Biochemist: The target is thioredoxin from Nitrospirota: MTRSTLQAVTDRDFARVVEASSVPVLVEFWKPACGHCRALMKELEQLQEELEEQVAILTMNVEEQFQIAAELEIASLPALALYKNGELVTFIGGLGKKEAIRTKIETALSG

The starting design is an 88-residue minibinder: GRRRRRRRFRPLSDAQVRRFRAATRSLDDLDSSYASLSDEEKLAVLAAALRVVRDGLDLEEAHRERNRRNPRAPISRRAFRALVAALR

A model of the two together, with the target as the first chain:
Amino acid sequence: MTRSTLQAVTDRDFARVVEASSVPVLVEFWKPACGHCRALMKELEQLQEELEEQVAILTMNVEEQFQIAAELEIASLPALALYKNGELVTFIGGLGKKEAIRTKIETALSG
Amino acid sequence: GRRRRRRRFRPLSDAQVRRFRAATRSLDDLDSSYASLSDEEKLAVLAAALRVVRDGLDLEEAHRERNRRNPRAPISRRAFRALVAALR
């Protein structure tokens, strides 16, 4: 059982929830044994509250939902993938505090 | 252009997932090259296998390329063939 308030996504519902989303989507790929992933998740929970409905922040547990992670060739965790209009825009790198992540999201979306 | 086609993700069928999980459990028990891989390294093996199954890439080429990209964690040809077979 996760303790995150962020919505979890499955391989089965990825197209509906992420690709068909009317707002940009940030997906955190994580696994239970990854402490850095869980720490990032807490930053993202706060960020989700600040973004309200402008960006949806979702999670995918790669131990259970492995197909998207494989398709994206994720080689390390955590990984943050930003989607807009059904397409991968970029991976958000340089993990850290929610403010830095927000700035990178805004920069990537301003194109 | 082919890169501009919309490509919604299509998950594997329930049967494919069941066969894949059964194959990975067997390999975890019986194939040291697979069992010793980290979770991320196993994702790379799956990605290579999916290129064979979904994109028609040659099996031997996909196997060689995955091992070339992961030289410290090679997967045996036997294990790779088993995973591809499970996904077909």
């Amino acid at each position: 059982m996760t303790r995150s308030t962020l919505q979890a996504v499955t391989d089965r519902d990825f197209a509906r929830v992420v690709e068909a989303s009317s707002v940009p989507v940030l997906v955190e790929f994580w696994k239970p044994a990854c402490g850095h992933c869980r720490a990032l998740m807490k930053e993202l929970e706060q960020l989700q509250e600040e973004l309200e409905e402008q960006v949806a922040i979702l999670t995918m547990n790669v131990e259970e939902q492995f197909q998207i992670a494989a398709e994206l060739e994720i080689a390390s965790l955590p990984a943050l993938a930003l989607y807009k209009n059904g397409e991968l825009v970029t991976f958000i790198g340089g993990l850290g505090k929610k403010e830095a992540i927000r700035t990178k999201i805004e920069t990537a979306l301003s194109g | 252009g082919r890169r501009r086609r919309r490509r919604r993700f299509r998950p594997l069928s329930d049967a494919q997932v069941r066969r894949f999980r059964a194959a990975t459990r067997s390999l975890d028990d019986l194939d040291s090259s697979y069992a010793s891989l980290s979770d991320e390294e196993k994702l790379a093996v799956l990605a290579a296998a999916l290129r064979v199954v979904r994109d028609g890439l040659d099996l031997e080429e996909a196997h060689r390329e995955r091992n070339r990209r992961n030289p410290r964690a090679p997967i045996s040809r036997r294990a790779f063939r088993a995973l591809v077979a499970a996904l077909r």

Where do they meet?

Structural biologist: Mainly at the target's helix from F66 to E71, its flanking loops, and the surface around D11 and R12. The binder brings its N-terminal loop and helices 1, 3 and 4. All structures and binding outcomes here are predictions, with no affinity measurements behind them. Each candidate is compared with the template, the best design so far.

Biochemist: What about R to L at position 7 with V to D at position 17?

Structural biologist: The modelled interaction gets weaker, so the template stays. Loop position 7 only grazes the target's E19 either way. In helix 1, D17 gives up valine's light touch on the target's F66, and the binder's A47 leaves the target's A70. A charge beside an aromatic ring may fit poorly, but neither mutation is isolated.

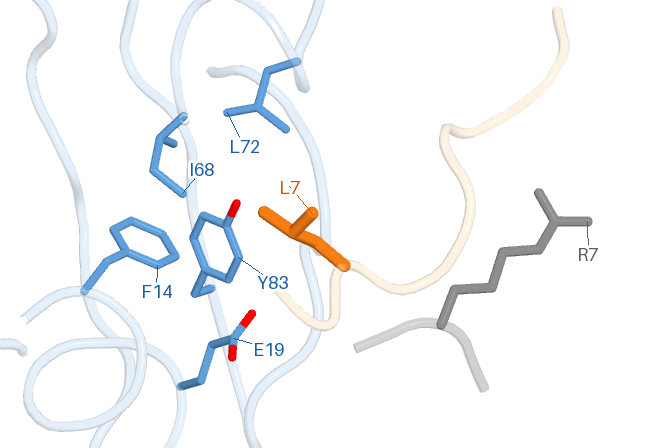
R to L at position 7 near the target's F14 and E19, with the old binder overlaid on the new pose, old side chain gray, new orange and target residues blue. Here and below, any dashes link polar atoms that lie close in one sampled model; the text follows the consensus of the predictions, so the two can differ.

Biochemist: And F to Y at both positions 9 and 20?

Structural biologist: That is predicted to strengthen binding, and it becomes the template. Y9 keeps phenylalanine's packing against the target's D11, Q67, I68 and E71, trading a backbone hydrogen bond to E19 for a bond to D11's backbone. Y20, like F20, rests on the target's F66. The binder's R10 also bonds to Q67, and V17 reaches F66. Tyrosine offers both a ring and a polar tip, though the mutations share the credit.

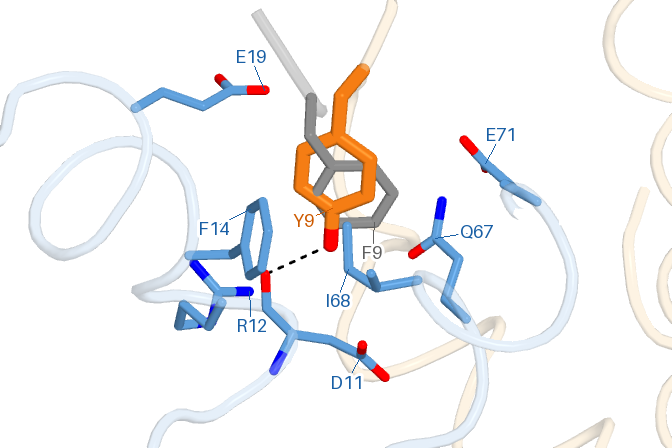
F to Y at position 9 among the target's D11, Q67, I68 and E71.

Biochemist: Y to M at position 9, with A to S at position 47?

Structural biologist: The pair is computed to be strongly unfavorable and is dropped. M9 loses tyrosine's hydrogen bond and packing, merely brushing the target's E71. In helix 3, S47 still meets the target's A70 and adds a bond to its backbone, while the binder's L43 leaves F66. I suspect the missing ring matters most.

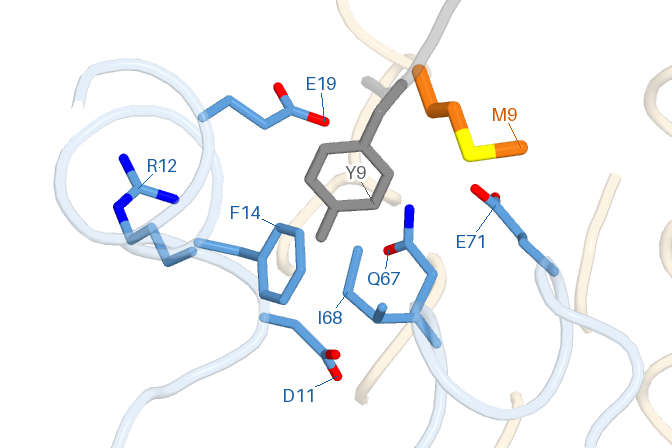
Y to M at position 9 near the target's D11, Q67 and E71.

Biochemist: Y to R at position 9 alone?

Structural biologist: Predicted binding weakens, so tyrosine stays. Arginine forms a salt bridge with the target's E19 but abandons tyrosine's contacts, and the binder's V17 leaves F66. An exposed charge pair apparently cannot replace a well-seated ring.

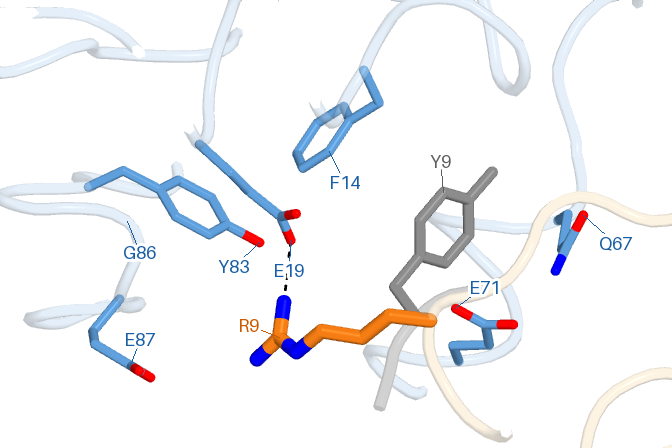
Y to R at position 9 near the target's E19, Q67 and E71.

Biochemist: What does A to L at position 44 do?

Structural biologist: The modelled interaction gets stronger, and L44 joins the template. Alanine here in helix 3 has no steady contact, whereas leucine reaches the target's E73. It probably covers the nonpolar part of that glutamate.

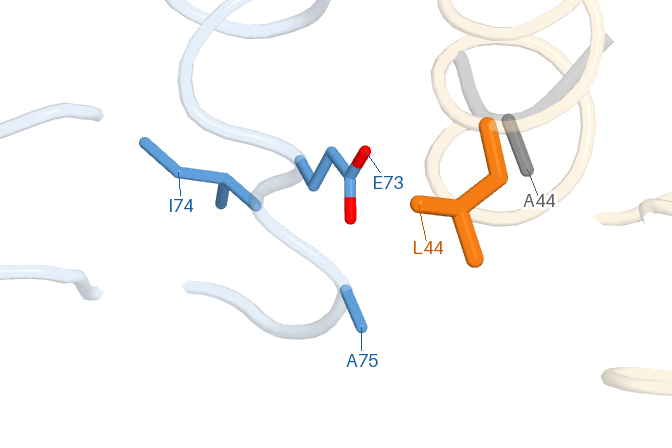
A to L at position 44 beside the target's E73, I74 and A75.

Biochemist: P to S at position 11 and E to Y at position 40?

Structural biologist: They are predicted to weaken binding greatly, and neither is kept. In helix 3, Y40 still lies against the target's A75, S76 and L77, but loses glutamate's salt bridge to K31. S11 only skims the target's R12, where proline packs. The binder's Y9 loses its hydrogen bonds to D11 and Q67, perhaps because the loop loosens without proline. A new salt bridge from the binder's R3 to the target's E87 does not compensate.

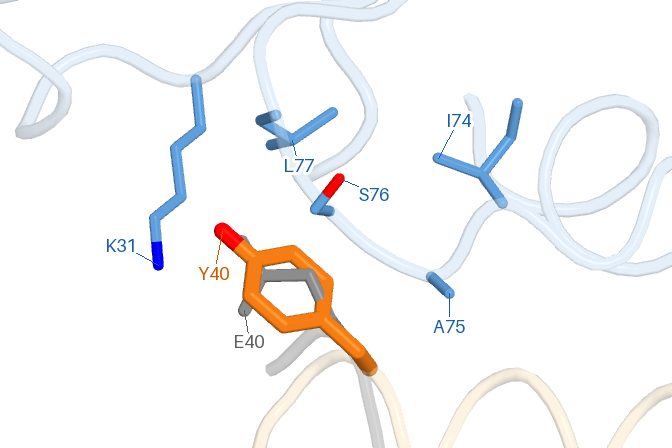
E to Y at position 40 near the target's K31, A75, S76 and L77.

Biochemist: D to S at position 14, plus L to I at position 46?

Structural biologist: This is computed to be unfavorable, leaving the template unchanged. Serine removes helix 1's salt bridge to the target's R12. In helix 3, I46 retains leucine's contacts with the target's F66 and A70, and the binder's L12 gains F66. The lost charge pair is the likelier cause.

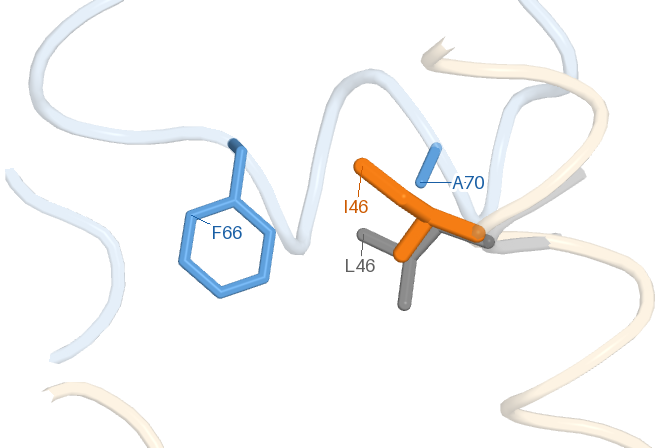
L to I at position 46 against the target's F66 and A70.

Biochemist: L to V at both positions 43 and 44?

Structural biologist: The modelled interaction gets much weaker, so both leucines remain. L43 spans the target's V62, F66 and A69, whereas V43 meets only A70. V44 loses E73, and the binder's E40 slips off S76 and L77. Valine seems too short, and its branching also suits helices less well.

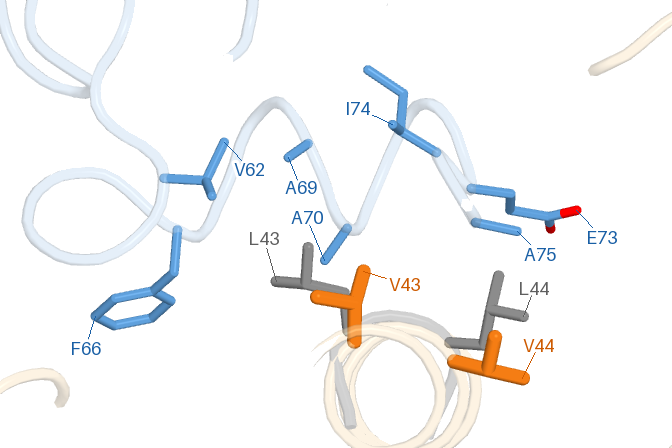
L to V at positions 43 and 44 near the target's V62, F66, A69 and E73.

Biochemist: R to L at position 81?

Structural biologist: Predicted binding is about the same, and the template stands. Neither residue at this helix 5 position holds a contact with the target.

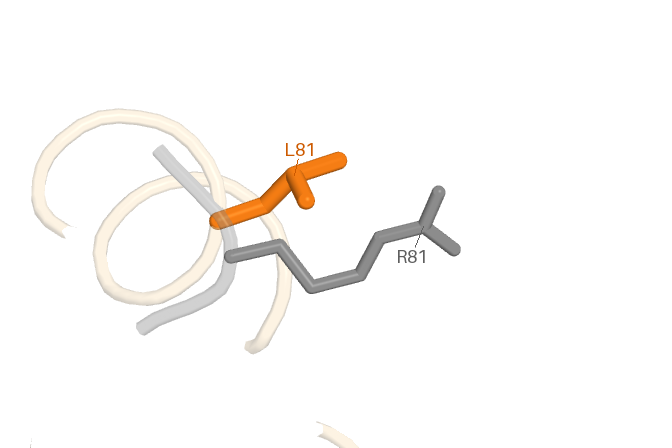
R to L at position 81, with no target residue close enough to draw.

Biochemist: G to S at position 1?

Structural biologist: It is computed to be neutral and is not kept. The binder's N-terminal residue makes no lasting contact either way.

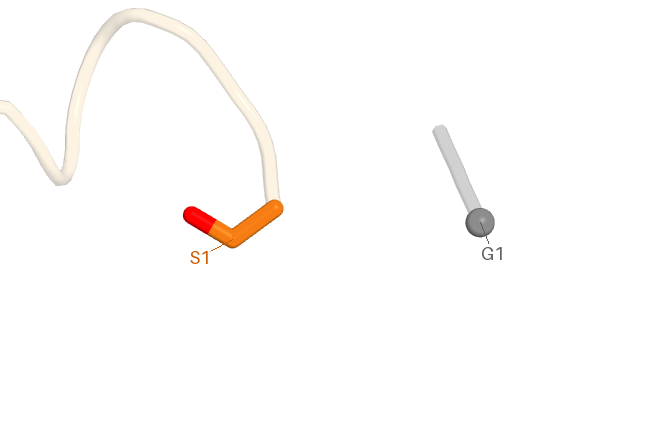
G to S at position 1, with the old binder overlaid on the new pose and no target residue nearby.

Biochemist: Y to F at position 20 with L to M at position 46?

Structural biologist: Together they are predicted to weaken binding sharply, and both are discarded. F20 still packs against the target's F66. M46 keeps F66 but loses A70, and the binder's L12 gains F66 as V17 loses it. Flexible methionine may fit less snugly, but these small shifts hardly explain so large an effect.

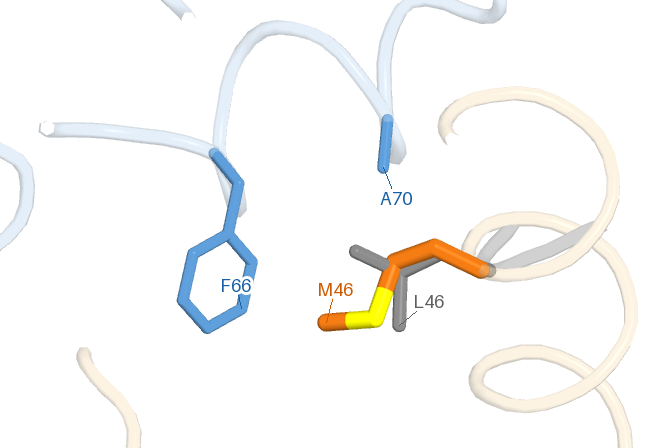
L to M at position 46 beside the target's F66 and A70.

Biochemist: D to S at position 39 and H to R at position 63?

Structural biologist: That is computed to be favorable, and both enter the template. In helix 3, D39 pairs with the target's K31 but sits close to the like-charged E63. Serine gives up the salt bridge and hydrogen-bonds to E63 instead, plausibly relieving repulsion. The binder's L43 gains A70, while V17 leaves F66. Neither histidine nor arginine at the binder's position 63, in helix 4, makes steady contact, though an indirect contribution is possible.

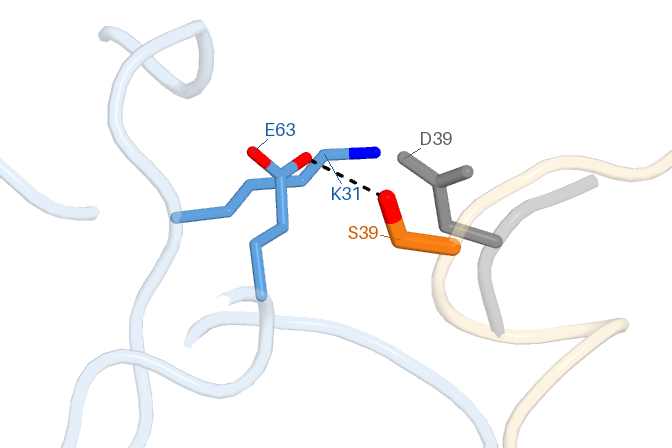
D to S at position 39 near the target's K31 and E63.

Biochemist: L to V at position 43 with A to V at position 47?

Structural biologist: Predicted binding gets far weaker, so the template holds. No reliable pose emerges, so the new contacts are unknown. Shortening L43 may undo its fit across the target's V62, F66, A69 and A70, while enlarging A47 may crowd A70.

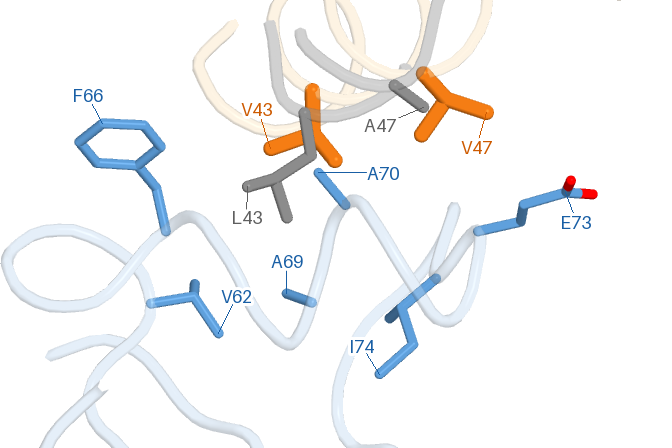
L to V at position 43 and A to V at position 47 near the target's F66, A69 and A70.

Biochemist: L to F at position 12?

Structural biologist: The modelled interaction barely changes, and leucine stays. This loop residue keeps its packing and backbone bond to the target's Q67 and adds F66. The binder's L44 gains A75, but L43 and A47 leave A70, so gains and losses may cancel.

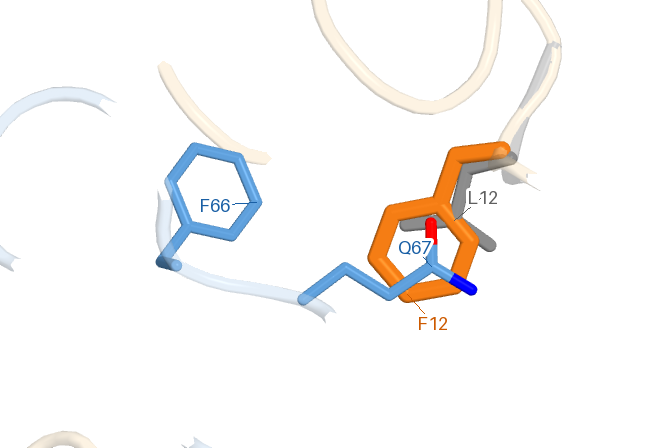
L to F at position 12 beside the target's F66 and Q67.

Biochemist: G to S at position 1, on the current template?

Structural biologist: Predicted binding is again essentially unchanged, with no steady contact before or after. Glycine remains.

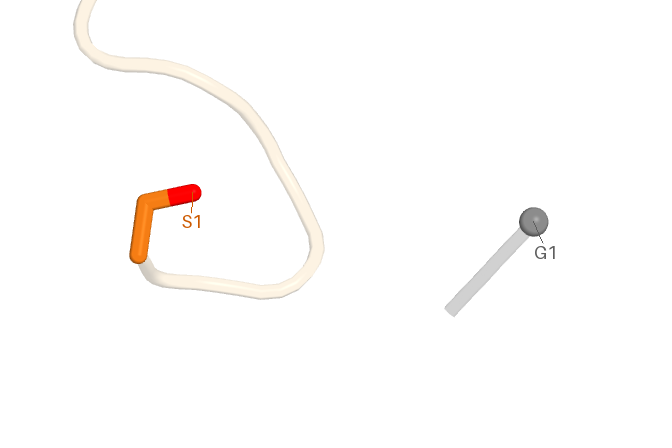
G to S at position 1, with the old binder overlaid on the new pose and no target residue in range.

Biochemist: G to S at position 1 with R to A at position 3?

Structural biologist: The pair is computed to be neutral and is not adopted. Neither loop position engages the target consistently, with either side chain.

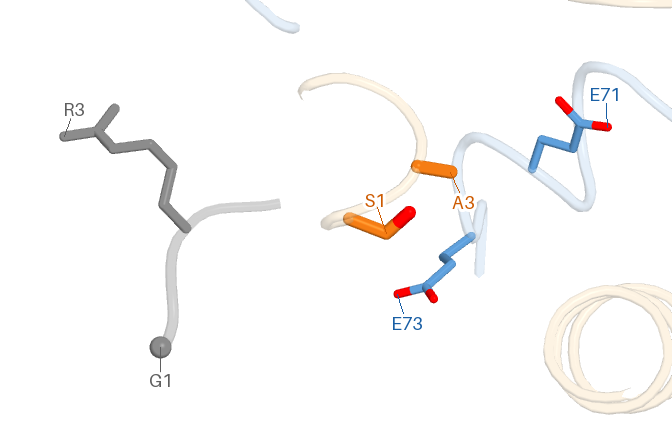
G to S at position 1 and R to A at position 3, with the old binder overlaid on the new pose and the target's E71 and E73 drawn.

Biochemist: Which design is best overall?

Structural biologist: The one carrying Y9, Y20, S39, L44 and R63, predicted to bind far more strongly than the start, with a confidently modelled interface: GRRRRRRRYRPLSDAQVRRYRAATRSLDDLDSSYASLSSEEKLLVLAAALRVVRDGLDLEEARRERNRRNPRAPISRRAFRALVAALR

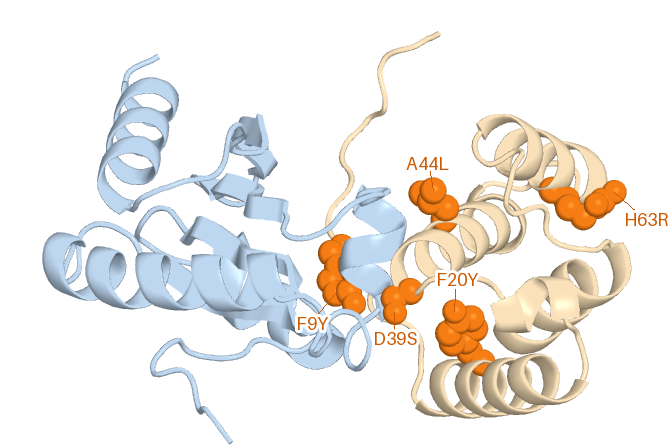
The final complex, target pale blue and binder pale orange, with side chains that differ from the start as orange spheres.

Biochemist: So what does this target want?

Structural biologist: The predictions favor a nonpolar center over the target's F66, A69 and A70, supplied by the binder's L43, L46, small A47 and aromatic Y20. They favor tyrosine at position 9 against the target's D11, Q67 and I68, leucine at 44 reaching E73, and backbone bonds from positions 10 and 12 to Q67.

Around the rim, the binder's D14 and E40 pair with the target's R12 and K31, and its R54 and R69 with E71 and E73, though those arginines are never varied. Neutral serine at 39 appears to suit the target's E63.

The predictions argue against losing the ring at 9. From paired mutations, they also caution against shortening the leucines at 43 and 44, methionine at 46, and removing the acids at 14 and 40.